The starting design was an antibody Fv that sat against a short helix and the neighboring loops of HndB, a bacterial NADP-reducing hydrogenase subunit. All structures and binding changes described here were computed, and none was measured in the lab.

Target: MGKIKSLEELMKIKENTLKNVKMREEGKRGRIIVAMGTCGIAAGAKDTLKAIVETLSELNIDDISVVQSGCMGLCEVEPTIKVELDGEVPVIYGHVTPENAKRIIKSHIVAGEQVGELIVKRGEE

Starting Fv: VH: QVQLVQSGAEVKKPGASVKVSCKASGYISPTDLIHWVRQAPGQGLEWMGYIIPALGMIKYNEKFKGKATMTSDTSASTAYMELSSLRSDDTAVYYCARSGYYRKKLDYWGQGTTVTVSS VL: DIVMTQSPSTLSASVGDRVTITCKASQSILRFLAWYQQKPGKAPKLLISDASKLQSGVPSRFSGSGSGTEFTLTISSLQPDDFATYFCQQYRTTTLTFGQGTKLEIK

Predicted complex (target, then binder):
């Protein structure tokens, strides 16, 4: 082990590596995780989820999976989504209205440019 | 099968501008990128930027901001690159090339357009 | 920008030789690397993507390997048709960069 690395840090590195390998083996390049806890749903997360699915379909994107999760602990900035792409540090976006979801897909997923003003968290912070 | 056909060679004087076209045929996804790559005589390849024609989104290599302007006409399946304020060191072959949006490998190339800038 | 450095700049070899061209990235590009072949007067042609994935229609004597910062293109048995200039290109970032090229000359 690295001299100052904790066991938790090493296990997190191992988990992230295995997750990336699994996504590549399944033919997926990444995923978008929509927070669907009670706070998120009240903030409009269902509309956000619908916009994501519709935009990916309109753009003929089939290598990004859309997954639902519970609360991400960020209720004050919901709707939130987490974007995990192969070879990138994950980011969590906040205030993800349907329009902002379309922006994130077109800018980050397609053009490779994160939407900086909507990012509320980077990595596994 | 994707094909990219570029406009013909151009000879220009310093200070002029030139607009090169790149017509795509075959299957083009809404997320496909059209890149521009230059190659000066006897030199390597230099990436200039890309346009995503269906979305109107553009990324320039910072070196070419202000020199190159990329546009597209989706109804004509044609991408354009305009070079302004031409100098003799803009003499090069200019290629268009296609990639997908995720892995930006350039799998289809136009035949190249030679632009010669001389007094 | 990620700088891509190829070596050698020029390589002379005979038909039947095994040749290796290397490409070094200034920082990790994982496996996001492509190799191109360019013959005089022609557009580049994609040979290999994702460091090692051979493109359809490319002869099996071409292979690629490496990850992180060091990559190789290998031609297992050089043919006369392989006389060309070879370029690597990274696509780890949205600003794409090419290596300076390796000219393969046949003795």
């Amino acid at each position: 082990m690295g001299k100052i690395k904790s066991l938790e840090e090493l296990m997190k590195i191992k988990e992230n590596t295995l997750k990336n390998v699994k996504m590549r083996e399944e033919g997926k390049r990444g995923r978008i995780i929509v927070a669907m806890g009670t706070c998120g749903i009240a903030a409009g997360a269902k509309d956000t989820l619908k916009a994501i699915v519709e935009t990916l379909s309109e753009l003929n994107i089939d290598d990004i999976s859309v997954v639902q999760s519970g609360c991400m602990g960020l209720c004050e900035v919901e709707p939130t989504i987490k974007v995990e792409l192969d070879g990138e540090v994950p980011v969590i976006y906040g205030h993800v209205t349907p329009e902002n979801a379309k922006r994130i897909i077109k800018s980050h997923i397609v053009a490779g440019e994160q939407v900086g003003e909507l990012i509320v968290k980077r990595g596994e912070e | 099968q994707v094909q990219l056909v570029q406009s013909g060679a151009e000879v220009k004087k310093p200070g002029a501008s030139v607009k090169v076209s790149c017509k795509a045929s075959g299957y083009i996804s809404p997320t496909d990128l059209i890149h521009w790559v230059r190659q000066a005589p006897g030199q390597g390849l230099e990436w200039m930027g890309y346009i995503i024609p269906a979305l109107g989104m553009i990324k320039y290599n910072e070196k070419f901001k202000g020199k190159a302007t990329m546009t597209s006409d989706t109804s004509a399946s044609t991408a354009y690159m305009e070079l302004s304020s031409l100098r003799s060191d803009d003499t090069a072959v200019y290629y268009c090339a296609r990639s997908g949006y995720y892995r930006k490998k350039l799998d289809y190339w136009g035949q190249g357009t030679t632009v010669t800038v001389s007094s | 920008d990620i700088v891509m450095t190829q070596s050698p700049s020029t390589l002379s070899a005979s038909v039947g030789d095994r040749v290796t061209i290397t490409c070094k990235a200034s920082q990790s590009i994982l496996r996001f690397l492509a190799w191109y072949q360019q013959k005089p007067g022609k557009a580049p042609k994609l040979l290999i993507s994702d460091a090692s994935k051979l493109q359809s229609g490319v002869p099996s004597r071409f292979s690629g390997s490496g990850s992180g910062t060091e990559f190789t293109l290998t031609i297992s048995s050089l043919q006369p048709d392989d006389f060309a200039t070879y370029f690597c290109q990274q696509y780890r970032t949205t600003t794409l960069t090419f290596g300076q090229g390796t000219k393969l000359e046949i003795k």

The Fv's heavy chain (HC) and light chain (LC) are each numbered sequentially, and residues without a chain label belong to the target. CDR-H2 covered the helix from K106 to A111, with HC K59 forming a salt bridge to E113 just beyond it. CDR-H1 lay against L59 through I61, while CDR-H3 reached R29, D63 and D86. The light chain rested on two loop glycines, G87 and G112.

## HC I52L

HC I52, in CDR-H2, lay against A111. With leucine there, the variant was predicted to bind more weakly, and the starting design remained the baseline. No reliable pose emerged, but moving the side chain's branch point may have spoiled a close fit against the alanine.

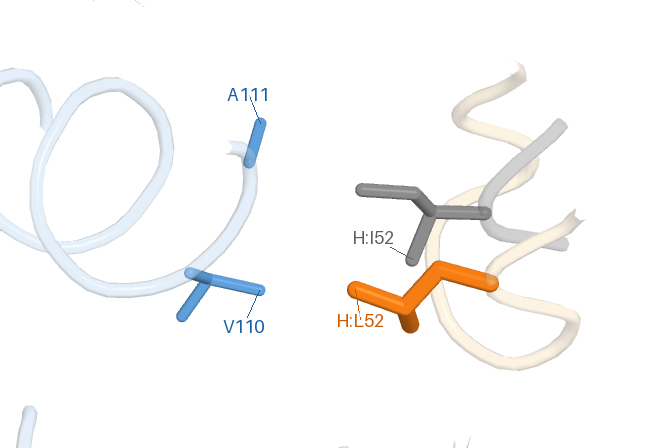
HC I52L near V110 and A111, with the old side chain in gray, the new one in orange and target residues in blue. In every panel, a dashed line is a polar contact in that particular model; some don't hold up in repeat predictions, and the text doesn't count them.

## HC Y101V

In CDR-H3, HC Y101 covered I61, I109 and V110 and hydrogen-bonded to D63. Valine gave a variant predicted to bind more weakly, which was set aside. Its placement was uncertain, though valine probably lacked both the reach and the polar tip to engage D63.

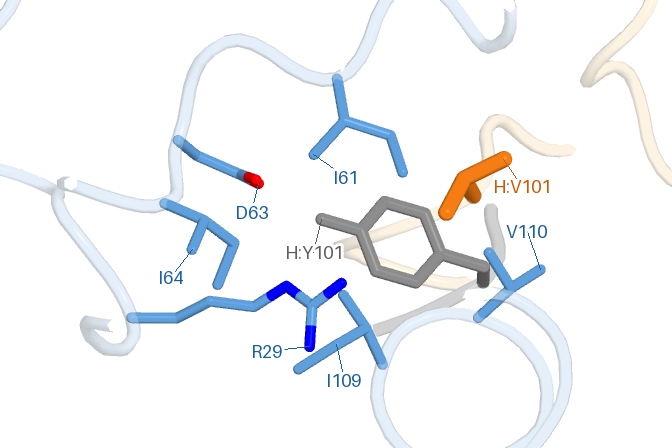
HC Y101V among I61, D63, I109 and V110.

## HC Y102H

Next door, HC Y102 leaned on R29 and was changed to histidine. This variant was predicted to bind more tightly and became the baseline. The histidine still met R29, HC Y101 now touched it too, and LC R31 gained a salt bridge to D86. The smaller ring may have let the surrounding loops settle closer.

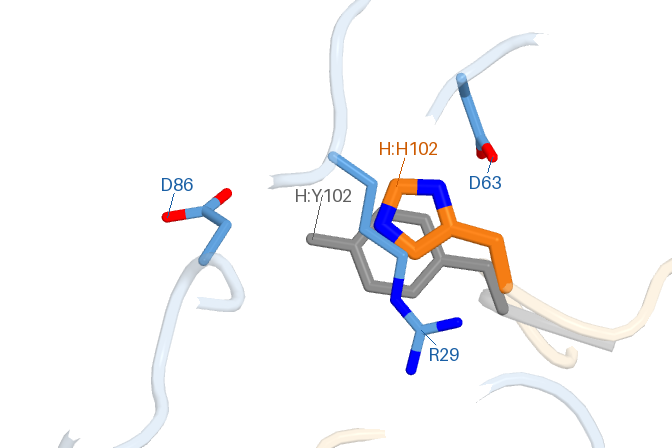
HC Y102H with R29, D63 and D86.

## HC K104M

Methionine replaced HC K104, a CDR-H3 residue that only grazed V110 and A111. The Fv was predicted to bind far more weakly, so the lysine stayed. The variant could not be placed reliably, and such light contacts did not explain the loss. Since methionine is similar in length, the charged amine may have been what mattered.

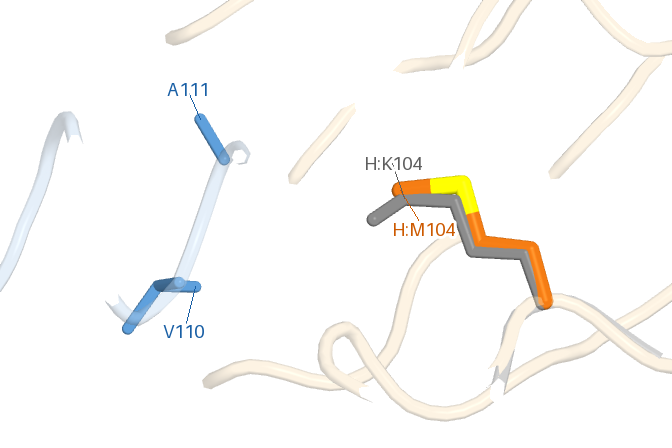
HC K104M beside V110 and A111, overlaid on the baseline pose.

## HC P30N

HC P30, which rested on L59 from CDR-H1, became asparagine. Predicted to bind much more weakly, the variant was dropped. Its contacts were unresolved, but a flexible polar residue plausibly gave up both a nonpolar contact and proline's restraint on the loop.

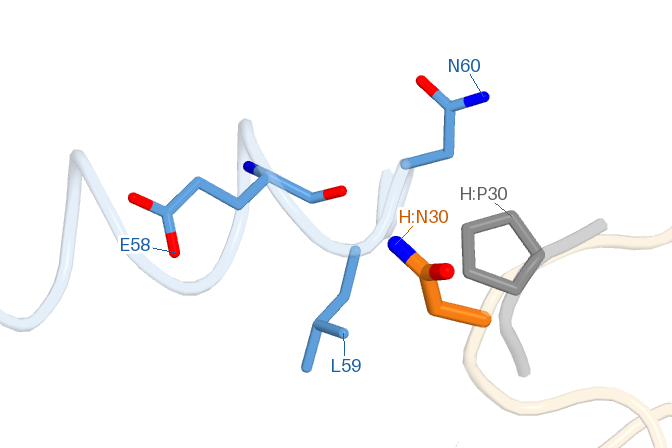
HC P30N laid onto the baseline pose near E58, L59 and N60.

## HC Y101I

Isoleucine was tried at HC Y101, whose contacts now included R29 alongside I61, I109, V110 and the bond to D63. The variant was predicted to bind far more weakly, and the baseline held. No dependable pose was found. As with valine, hydrophobicity alone seemed a poor substitute for a long side chain able to donate a hydrogen bond.

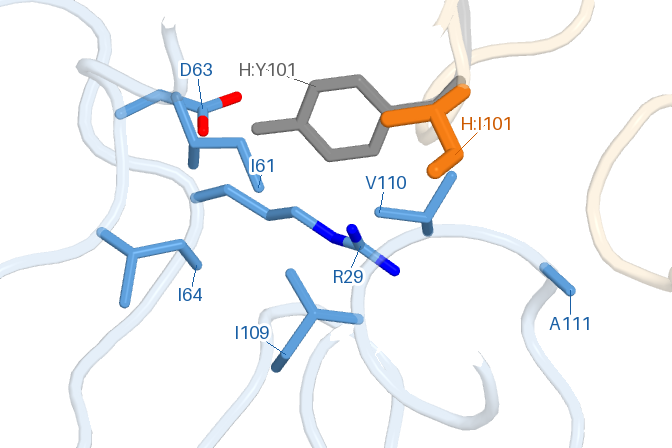
HC Y101I superimposed on the baseline pose, with R29, I61, D63 and V110.

## HC Y50I

HC Y50, in CDR-H2, hydrogen-bonded to the backbone of A111. Swapping it for isoleucine left an Fv predicted to bind much more weakly, and tyrosine was retained. The new geometry was unclear, but losing the hydroxyl, or the ring's support for nearby loops, could have been responsible.

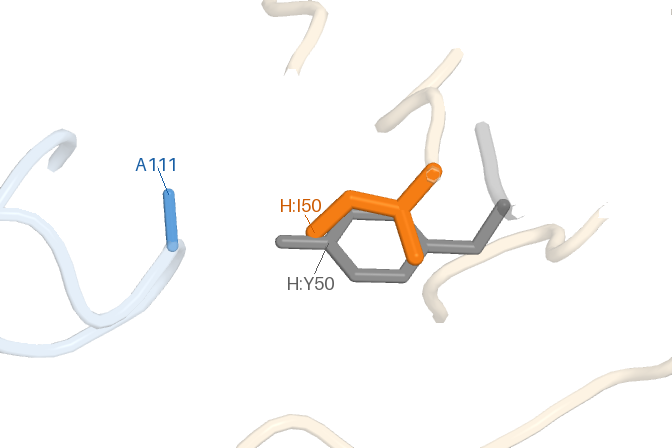
HC Y50I next to A111.

## LC T94S

In CDR-L3, LC T94 sat against G112 and hydrogen-bonded to E113. The serine variant was predicted to bind far more weakly and was not kept. It gave no trustworthy pose. Because serine retains a hydroxyl, the result suggested that threonine's methyl group supplied packing or oriented the bond.

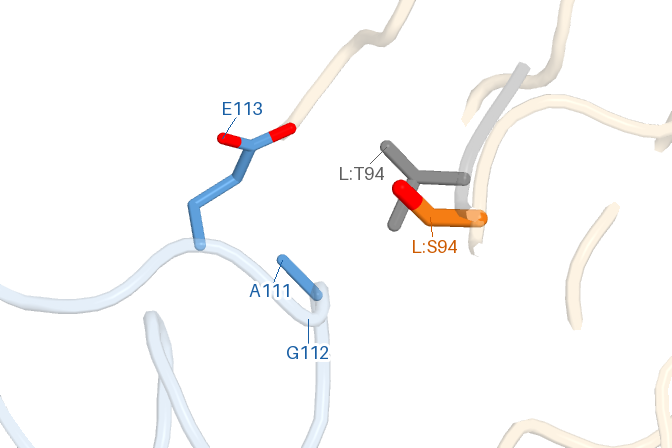
LC T94S facing A111, G112 and E113.

## LC T94I

The same threonine, still contacting G112 and E113, was then mutated to isoleucine. This Fv too was predicted to bind much more weakly, leaving the baseline unchanged. Its pose was uncertain, but isoleucine keeps the branching while adding bulk and removing the hydroxyl. Taken with serine, that pointed to a site needing both threonine's shape and its polarity.

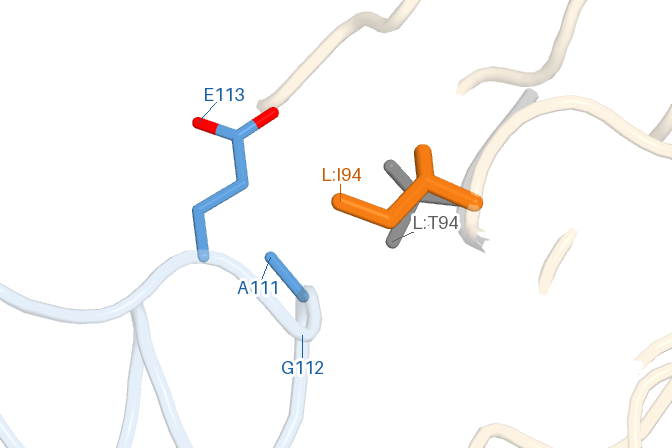
LC T94I alongside A111, G112 and E113.

## HC M57S

HC M57 extended from CDR-H2 onto K106 in the helix. Shortened to serine, it yielded a variant predicted to bind more weakly, so methionine remained. The new contacts could not be assigned, though serine was probably too short and polar to cover the lysine's hydrocarbon stem.

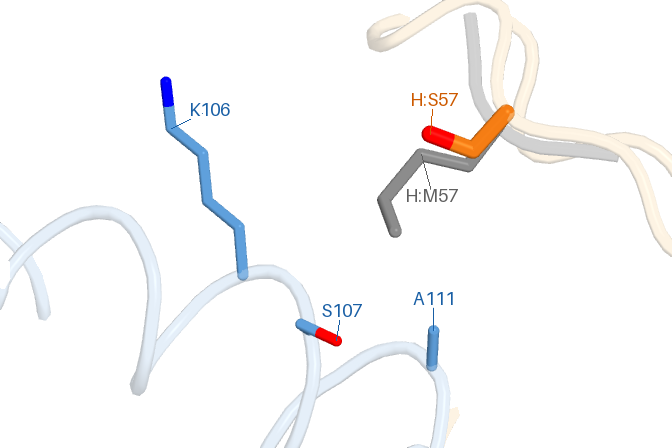
HC M57S on the baseline pose, near K106, S107 and A111.

## HC P30F

Phenylalanine took the place of HC P30 opposite L59. The variant was predicted to bind far more weakly and was discarded. It had no well-defined pose. With both a polar and a large nonpolar replacement disfavored, proline's compactness or its hold on the backbone looked like the important feature.

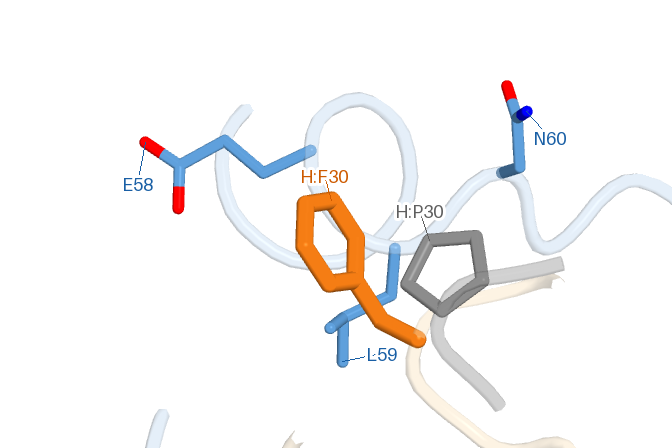
HC P30F overlaid on the baseline pose beside E58, L59 and N60.

## LC R92Y

LC R92, in CDR-L3, by now only brushed G87. With tyrosine in its place, the Fv was predicted to bind more tightly, and the mutation joined HC Y102H in the baseline. Tyrosine touched G87 just as lightly, so the contacts offered no explanation. Removing a positive charge near LC R31 was one possible benefit.

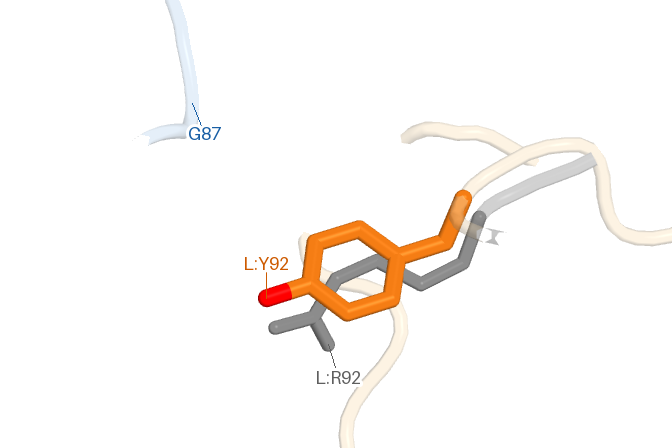
LC R92Y beside G87.

## HC K104M with LC Y92 present

In the new baseline, HC K104 hydrogen-bonded to the backbone of A111, and methionine was substituted again. The variant was predicted to bind much more weakly, and lysine was kept. Although the pose was unreliable, the baseline's bond suggested a reason: an amine suits the exposed carbonyls at a helix end, whereas methionine cannot donate to them.

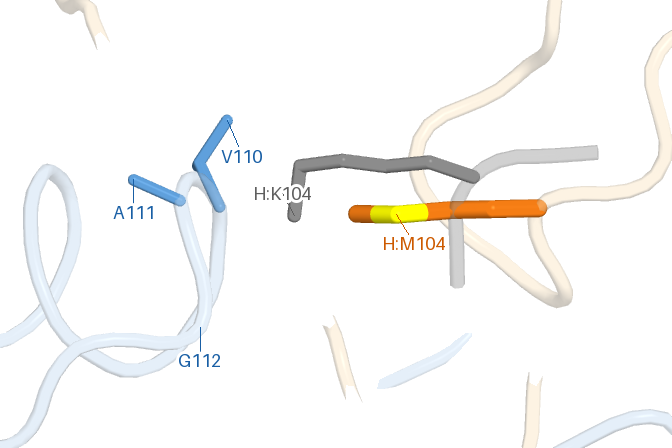
HC K104M with V110, A111 and G112.

## HC T31N

HC T31, in CDR-H1, nestled against I61 and V110. The asparagine variant was predicted to bind far more weakly and went no further. Its placement was doubtful, but a longer, more polar amide was likely a poor match for those two hydrophobic side chains.

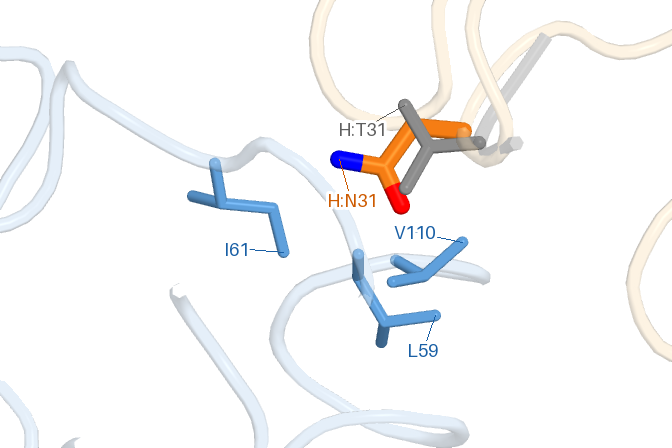
HC T31N laid onto the baseline pose, with L59, I61 and V110.

## LC T94S with LC Y92 present

Serine was revisited at LC T94, which now lay against both G112 and E113 and still hydrogen-bonded to the glutamate. Once more the Fv was predicted to bind much more weakly, so threonine stayed. No pose could be trusted, but the same outcome in two backgrounds strengthened the case for the methyl group.

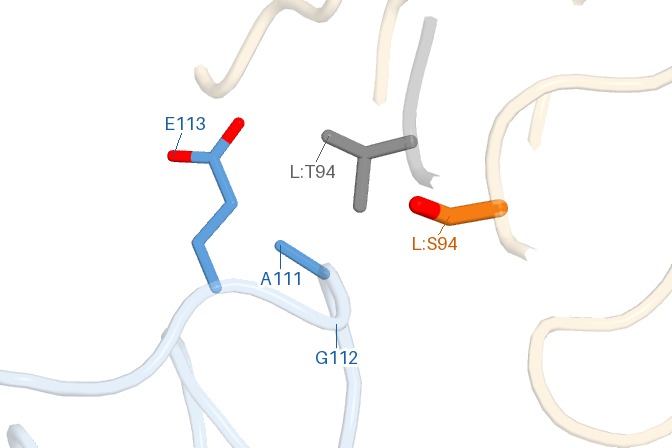
LC T94S near A111, G112 and E113.

## HC Y101R

Arginine replaced HC Y101, which was touching I61, I109 and V110 and hydrogen-bonding to D63. This variant was predicted to bind far more tightly and became the baseline. HC R101 kept the contacts with I61 and V110, lost I109, and formed a salt bridge to D63. That pairing apparently outweighed the nearby like charge of R29. Unlike valine or isoleucine, arginine offered both a long stem for the hydrophobic patch and a tip suited to the aspartate.

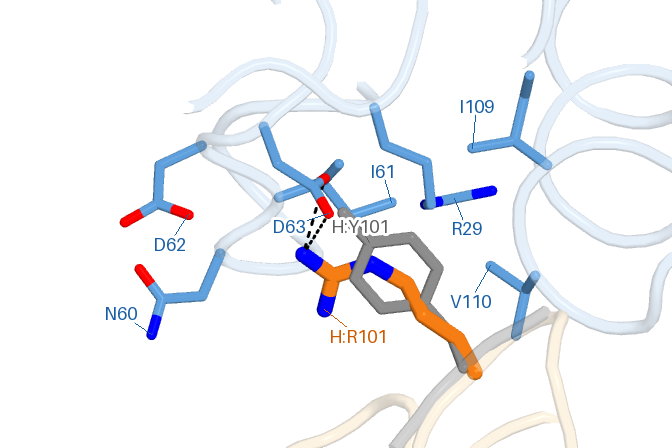
HC Y101R among R29, I61, D63, I109 and V110.

## The resulting design and what the target favors

The top-ranked variant carried HC Y101R, HC Y102H and LC R92Y, and was predicted to bind far more tightly than the start.

Final Fv: VH: QVQLVQSGAEVKKPGASVKVSCKASGYISPTDLIHWVRQAPGQGLEWMGYIIPALGMIKYNEKFKGKATMTSDTSASTAYMELSSLRSDDTAVYYCARSGRHRKKLDYWGQGTTVTVSS VL: DIVMTQSPSTLSASVGDRVTITCKASQSILRFLAWYQQKPGKAPKLLISDASKLQSGVPSRFSGSGSGTEFTLTISSLQPDDFATYFCQQYYTTTLTFGQGTKLEIK

Its interface was modelled with confidence. HC H102 now hydrogen-bonded to R29 and E88, lay against R29, L85 and G112, and made a backbone-to-backbone bond with V110. At D86, HC R103 bonded to the backbone while LC R31 formed a salt bridge, despite sitting close to R24.

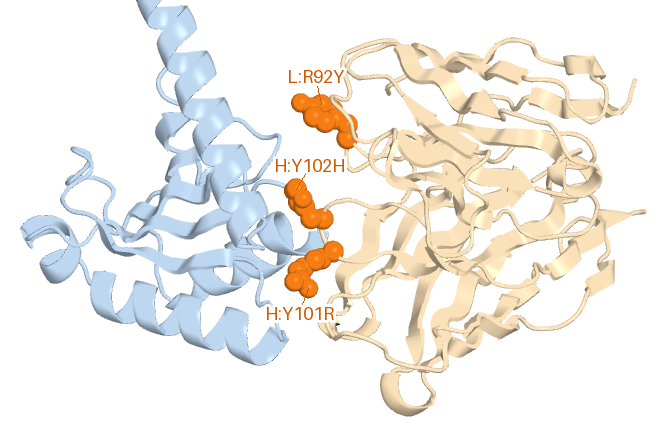
The final complex, with the target in pale blue, the Fv in pale orange and the side chains that differ from the start as orange spheres.

The predictions favor a binder that covers the hydrophobic patch of L59, I61, V110 and A111 while pairing with the acidic residues around it. In CDR-H3, that means a long, positively charged side chain at HC 101 for D63, histidine over tyrosine at HC 102, and lysine at HC 104 for the helix end. Around these, they favor compact HC P30 and HC T31, nonpolar HC I52 and HC M57 along the helix, and threonine at LC 94 against G112 and E113. Tyrosine is preferred at HC 50 and LC 92, although neither made a substantial contact in the final model.

The changes to avoid, by these predictions, are short branched side chains at HC 101, polar replacements at the packing positions, extra bulk at HC 30, and loss of the amine at HC 104. Even swaps as conservative as HC I52L and LC T94S were predicted to weaken binding.